# Fitting a minibinder to an aminoacyl-tRNA hydrolase

A histidine sits partway along one helix of the aminoacyl-tRNA hydrolase from Spartinivicinus, next to a leucine and surrounded by lysines and glutamates. That patch is the site for our 73-residue helical minibinder. All structures and binding effects here are computed, and only experiments could confirm them.

The target: MDSPKAYFVIRSDLELNSAKLAVQIGHGTDLIWQHQITDQASFNSWLDPKQGDRRKIVLEVKSLEKLTHLKEKLVNNGFYCYDIVDSGYNFVEANTQTGIVIFPTAVNNNTIKRLRVYK

The starting binder: GFDADPDMSEERVAENMQMAVNDAVQIIRNKGLPRTEETIREVARSMAVIYFDNVSDDMIDWAAREAAKELAQ

The predicted pose of the binder on its target:
Amino acid sequence: MDSPKAYFVIRSDLELNSAKLAVQIGHGTDLIWQHQITDQASFNSWLDPKQGDRRKIVLEVKSLEKLTHLKEKLVNNGFYCYDIVDSGYNFVEANTQTGIVIFPTAVNNNTIKRLRVYK
Amino acid sequence: GFDADPDMSEERVAENMQMAVNDAVQIIRNKGLPRTEETIREVARSMAVIYFDNVSDDMIDWAAREAAKELAQ
Repeated sequence: MDSPKAYFVIRSDLELNSAKLAVQIGHGTDLIWQHQITDQASFNSWLDPKQGDRRKIVLEVKSLEKLTHLKEKLVNNGFYCYDIVDSGYNFVEANTQTGIVIFPTAVNNNTIKRLRVYK
Repeated sequence: GFDADPDMSEERVAENMQMAVNDAVQIIRNKGLPRTEETIREVARSMAVIYFDNVSDDMIDWAAREAAKELAQ
């Protein structure tokens, strides 16, 4: 088992600037904390500086369609995934789904490993 | 070979197609979805979209046939 990590999968088709991306990671981190009761042991190990050390990996997908199907597969495989939705303060359209966050996990997954790091 | 994403090697295409087949089988089994040709094709396409920017009818046909074979076991 690797150290626990929180994976963020963000839509690259939205062409977010650095500030907007940072806000989305903040939203996703809020979701992790909001849902910590889902798996308290994984949450605690993720926070522990000797284990997960709050490690976050930011990945990208090119479309909402890819993001939706990815989430469906990951949820079917037992991952806890939460939608990152921006209420529209930072975007023209209200309630834009910008990504998902995968609740902290030490579990390896071949599909996640094939995703590109966000650029 | 499939007419997949132009920068993807034949080996990577084969791996990703097999992953899409396996994913489709898992989804159909876990959710108890109908094992009709239409449903199998739809789920196979949805899984292939994860791995490919371009998903052709030939790719969907192949993945659906392989998933149907696995589901029949």

Each round applies changes chosen by a script to the best design so far and is judged against it. Residues numbered 62 and above in this account are the target's, and all lower numbers are the binder's.

## 1. What does R45Y/I50W do to the second helix?

The binder's R45 forms a salt bridge with the target's E65, while I50 nestles against H69, L70 and K73. The variant is far inferior by the score, with no reliable placement on the target. Tyrosine gives up the charge pairing, and tryptophan may be too bulky for the isoleucine's spot.

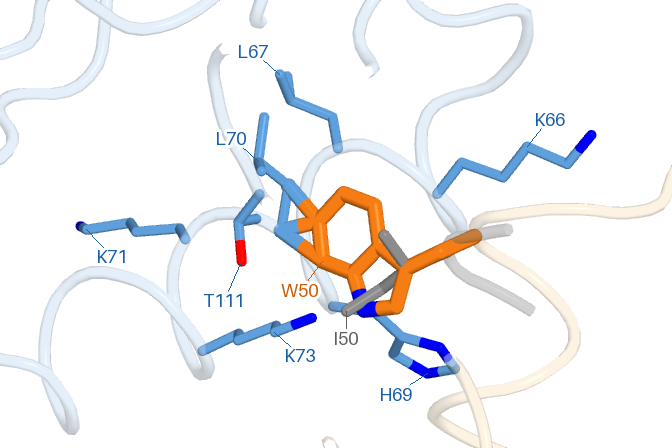
I50W near the target's H69, L70 and K73, with the old side chain gray, the new one orange and target residues blue. Throughout, dashed lines are the polar contacts of just the one model drawn; the text counts only contacts that most of the models share.

## 2. How does the first helix take R12E/I27L?

R12 lies against the target's R114, positive beside positive, and I27 rests on N76. By the score, this pair is far superior and becomes the best design so far. E12 makes no lasting contact, while L27 reaches E72 as well as N76. Leucine's wider reach may help, though its effect cannot be separated from the loss of arginine.

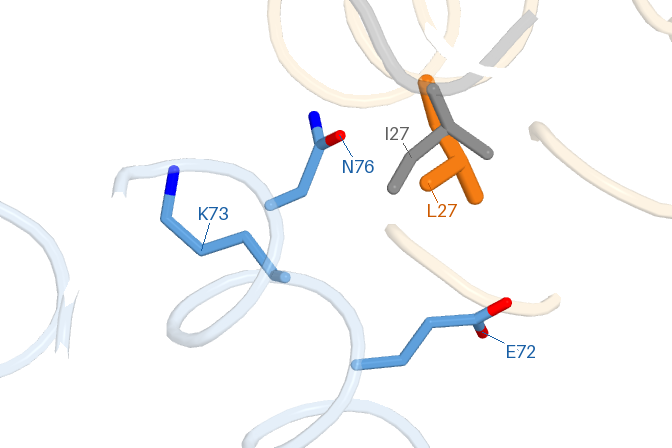
I27L beside the target's E72, K73 and N76.

## 3. What happens with N16S/N30K?

Both first-helix asparagines make hydrogen bonds, N16 to the target's R114 and N30 to N76. Replacing them is far inferior by the score, and the predicted arrangement becomes uncertain. Serine may be too short, and lysine too long, to preserve those bonds.

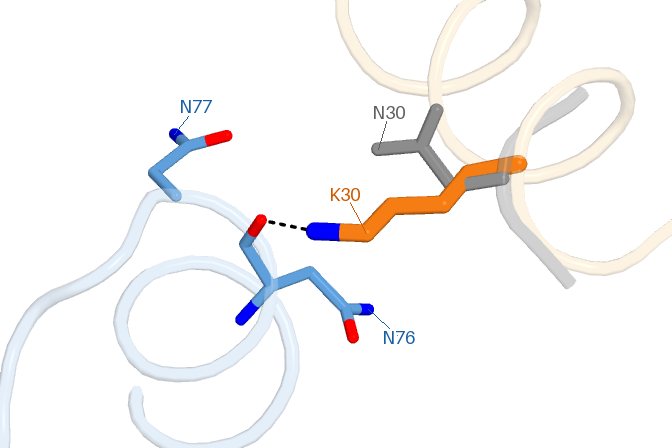
N30K with the target's N76 and N77.

## 4. Where does N30G/S46K/I50L lead?

N30 bonds to the target's N76, S46 touches H69, and I50 covers H69, L70 and K73. The score rates the trio far inferior, and no dependable complex emerges. Glycine removes a bonding side chain and can loosen a helix, which could be enough to obscure the other changes.

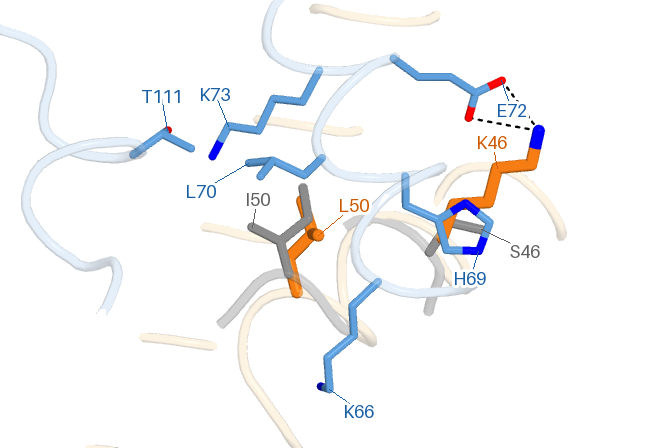
I50L and S46K around the target's H69, L70 and K73.

## 5. How does I50V/F52L compare?

Just beyond I50 and its patch around the target's L70, the loop residue F52 hydrogen-bonds to K66 through its backbone. This version is far inferior by the score and cannot be positioned with confidence. Valine may underfill the patch, or the phenylalanine ring may help set the loop's shape.

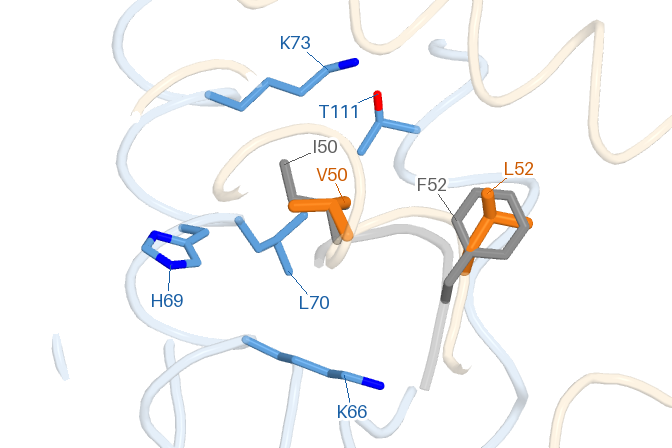
I50V and F52L near the target's K66, H69, L70 and K73.

## 6. What comes of S46G/M47A?

These second-helix neighbors lean on the target, S46 on H69 and M47 on K73. Trimming them proves far inferior by the score, leaving the docking unresolved. The smaller residues probably strip away packing surface.

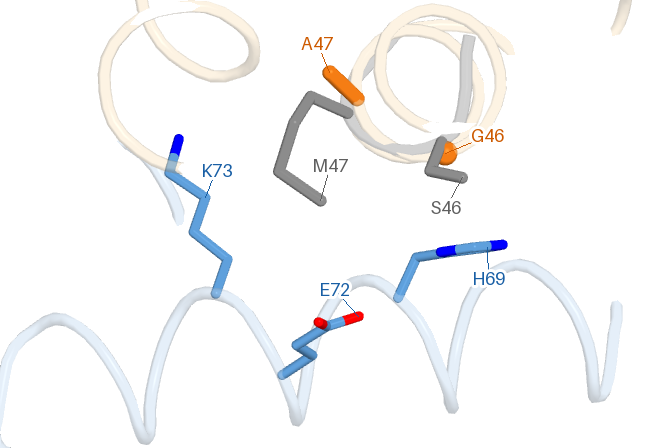
M47A and S46G facing the target's H69, E72 and K73.

## 7. What is the effect of E15R/D23N?

On the first helix, E15 forms a salt bridge with the target's R114, and D23 does the same with K73. The result is far inferior by the score, without a trustworthy pose. Reversing one negative charge and erasing another plausibly spoils the match to those positive partners.

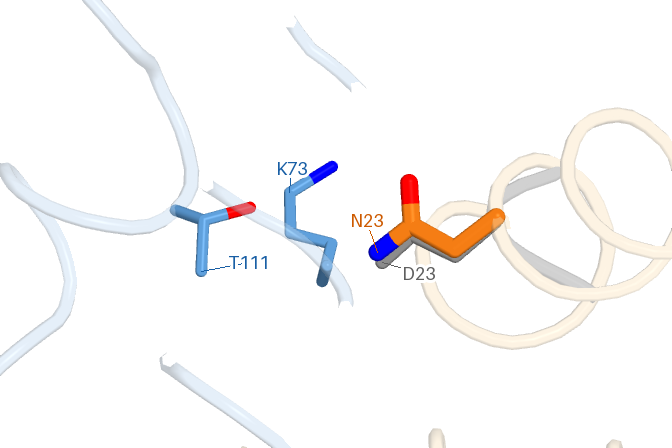
D23N laid onto the earlier design's pose, near the target's K73 and T111.

## 8. How does Q26S/A48L fare?

Q26, on the first helix, only grazes the target's N76 and N77, and A48, on the second, has no regular partner there. The pair is superior by the score and is carried forward. S26 now hydrogen-bonds to N76, perhaps because a short side chain holds its polar group more steadily. L48 stays off the target, though it could contribute through the binder's fold.

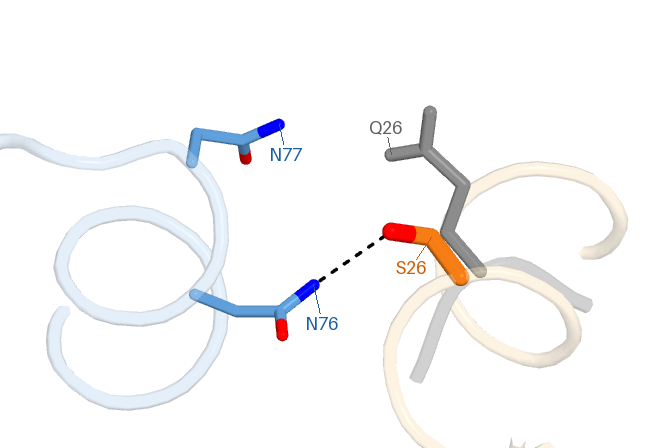
Q26S next to the target's N76 and N77.

## 9. What does E12R/V43Y bring?

Neither E12 on the first helix nor V43 on the second touches the target consistently. The variant is about level by the score, so it is not kept. R12 again lies against the target's R114, and Y43 just brushes E72. Unless tyrosine offsets it, the like-charge pairing costs little, which suggests that leucine mattered more in round 2.

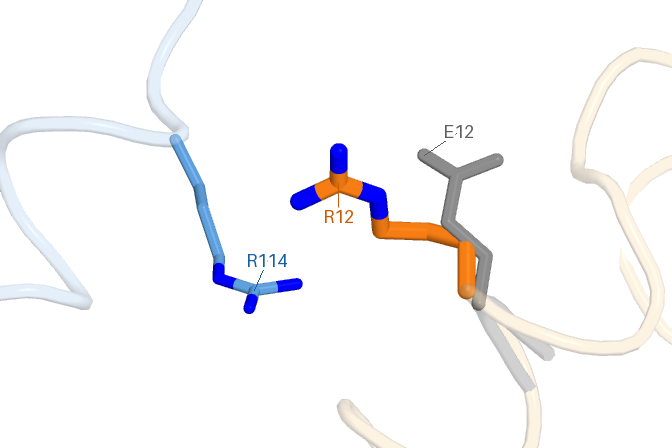
E12R alongside the target's R114.

## 10. How does the interface respond to N30D/R45E?

N30 bonds to the target's N76, and R45 pairs with E65. The acidic replacements come out far inferior by the score, with no clear binding geometry. Aspartate lacks asparagine's hydrogen-bond donor, and glutamate at 45 would probably repel E65.

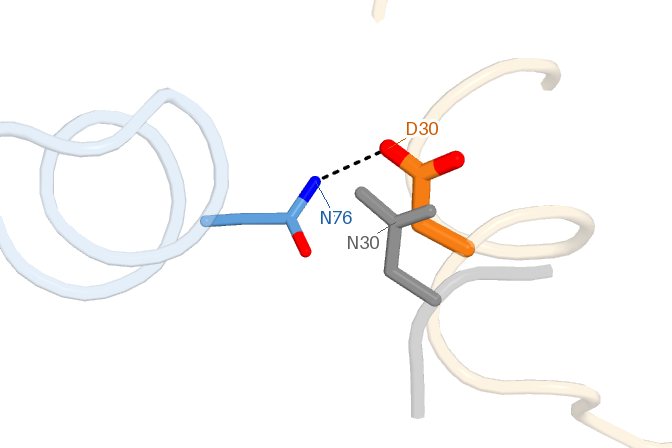
N30D opposite the target's N76.

## 11. What follows from E15N/N30D/F52V?

Here the binder's E15 pairs with R114, N30 bonds to N76, and the F52 backbone bonds to K66. Far inferior by the score, the variant finds no convincing position. Lost charge, a lost donor or a reshaped loop could each be responsible.

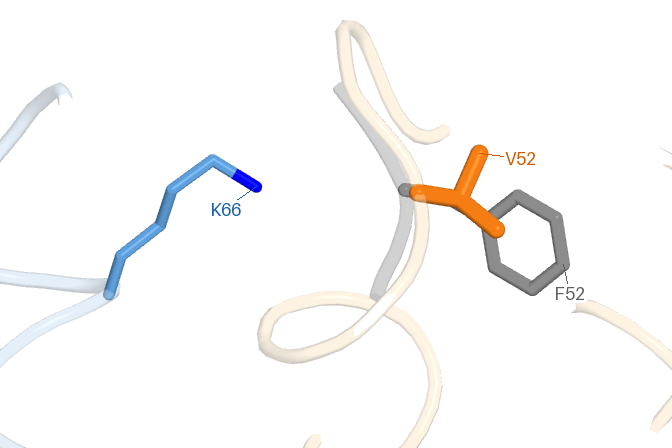
F52V close to the target's K66.

## 12. What does K31P/D53E do at the edges?

K31, late in the first helix, now only skims the target's E72, while the loop's D53 forms salt bridges with K62 and K66. The score marks this pair far inferior, and its placement is doubtful. Proline may distort the helix, or the longer glutamate may misalign with the lysines.

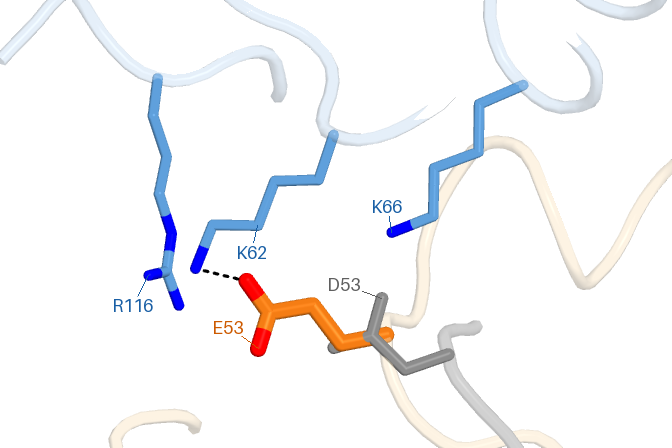
D53E among the target's K62, K66 and R116.

## 13. How does E15Q/M19E play out?

E15 pairs with the target's R114, and M19, a helical turn along, lies across N110, T111 and R114. Moving the negative charge is inferior by the score. Q15 hardly reaches R114, while E19 forms salt bridges with K73 and R114. The binder's Y51 also abandons T111 and hydrogen-bonds to K73. The new bridges apparently fail to repay the lost pairing and packing.

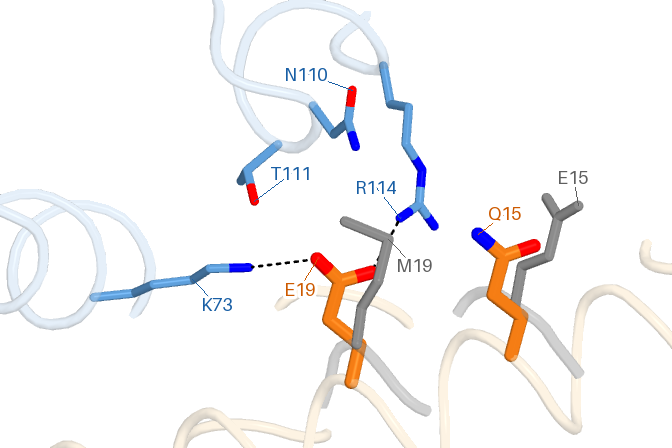
M19E and E15Q near the target's K73, N110, T111 and R114.

## 14. What about V49E/Y51M?

Near the end of the second helix, V49 fits against the target's E65, K66 and H69, its backbone bonding to K66. Y51 touches and hydrogen-bonds to T111. This combination is far inferior by the score, with no settled pose. Glutamate would bring negative charge near E65, and methionine lacks tyrosine's hydroxyl.

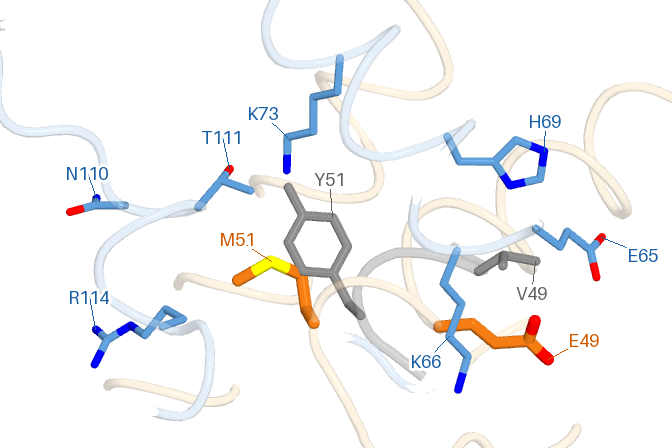
V49E and Y51M with the target's E65, K66, H69 and T111.

## 15. Where does M19E/I50Y/D58E land?

M19 covers the target's N110, T111 and R114, I50 meets H69, L70 and K73, and D58 on the third helix has no steady partner. It lands far inferior by the score, and the complex is poorly defined. Since E19 still allowed a pose in round 13, the bulky tyrosine is a reasonable suspect.

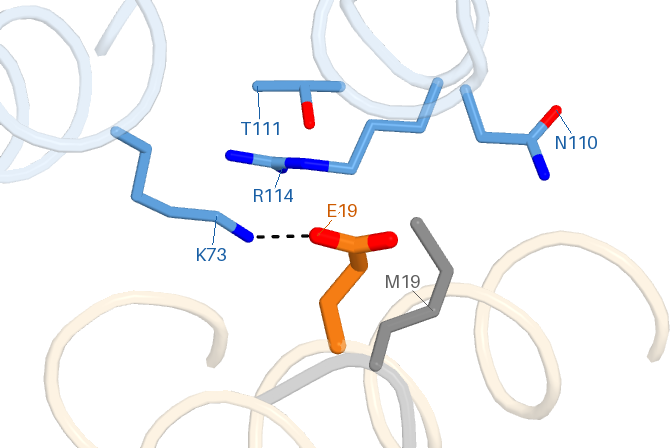
M19E near the target's K73, N110, T111 and R114.

## 16. What difference does S26T/V49I/F52M make?

S26 bonds to the target's N76, V49 sits against E65, K66 and H69, and both V49 and F52 offer backbone bonds to K66. By the score the variant is far inferior, lacking a credible pose. Polarity changes little, so shape is the likelier cause.

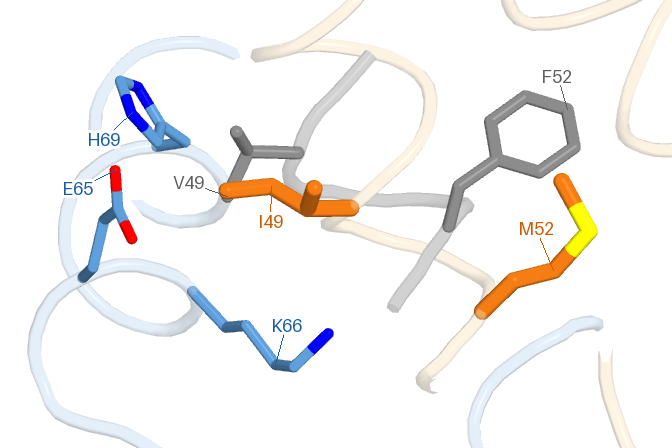
V49I and F52M beside the target's E65, K66 and H69.

## 17. How does L27V/S46K turn out?

L27 spans the target's E72 and N76, and S46 rests on H69. The pair is far inferior by the score. V27 keeps N76 but loses E72, while K46 still touches H69. This fits the idea that position 27 needs leucine's reach, though lysine may also crowd the histidine.

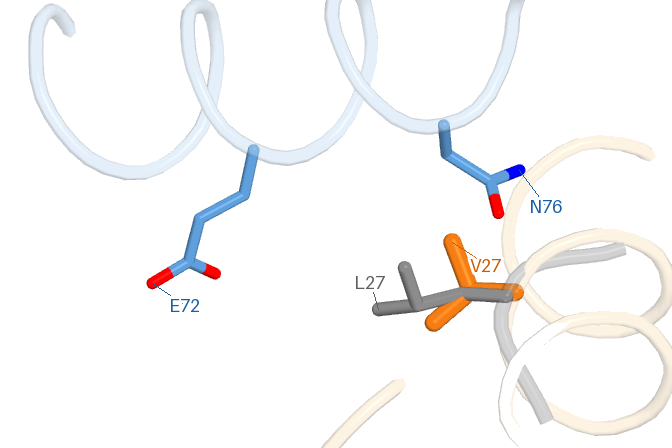
L27V by the target's E72 and N76.

## 18. What results from E12R/N16D/E38A?

N16 hydrogen-bonds to the target's R114, while E12 and the second helix's E38 have no stable contacts with the target. The trio is superior by the score and is kept. D16 forms a salt bridge with R114, R12 sits near that same arginine, and A38 stays clear. The new charge pair is the likeliest benefit, though it is not tested alone.

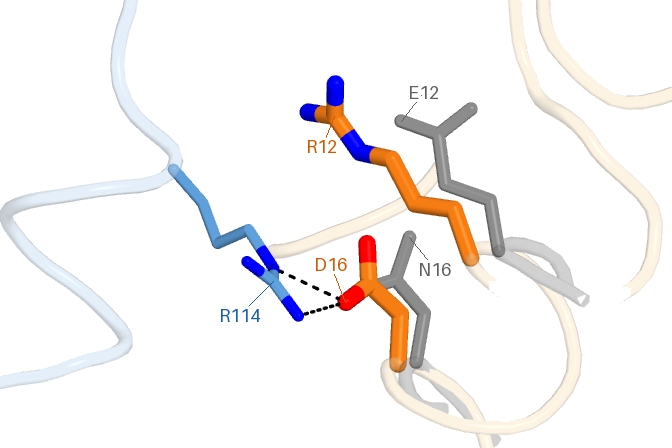
N16D and E12R around the target's R114.

## What does this target want?

The round 18 design is the best overall, far superior to the start by the score and with a confidently predicted interface. It carries N16D/Q26S/I27L/E38A/A48L, with position 12 back at arginine.

The final binder: GFDADPDMSEERVAEDMQMAVNDAVSLIRNKGLPRTEATIREVARSMLVIYFDNVSDDMIDWAAREAAKELAQ

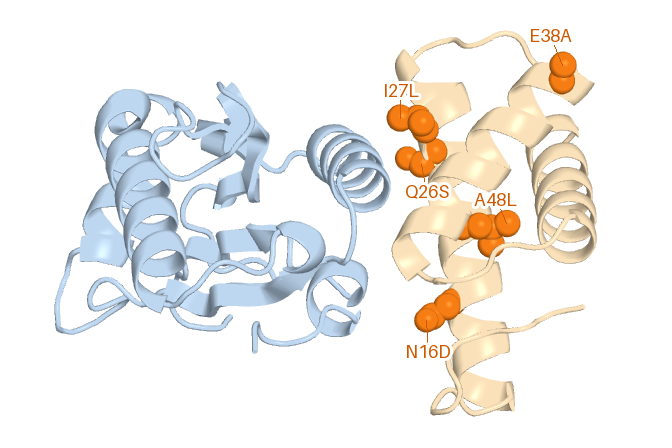
The final complex, with the target pale blue, the binder pale orange and side chains that differ from the start as orange spheres.

Most changes came in groups, so preferences at single positions are inferences. The predictions favor acidic binder residues facing the target's positive charges: E15 and D16 at R114, D23 at K73, and D53 at K62 and K66. In the other direction, the binder's R45 and K31 pair with E65 and E72.

Around the target's H69, L70 and K73, the predictions favor close packing from a small S46 and nonpolar M47, V49 and I50, with the backbones of V49 and F52 bonding to K66. The target's N76 suits neutral hydrogen-bonding partners, S26 and N30, beside an L27 that also reaches E72. The binder's M19 and Y51 cover T111, while position 12 appears to accept either charge.

The predictions argue against removing the binder's salt-bridge partners, putting charge at 19, shortening 27, or placing glycine or proline at helical contacts. Every variant that alters N30, I50 or F52 is far inferior by the score, so those are the first residues to preserve.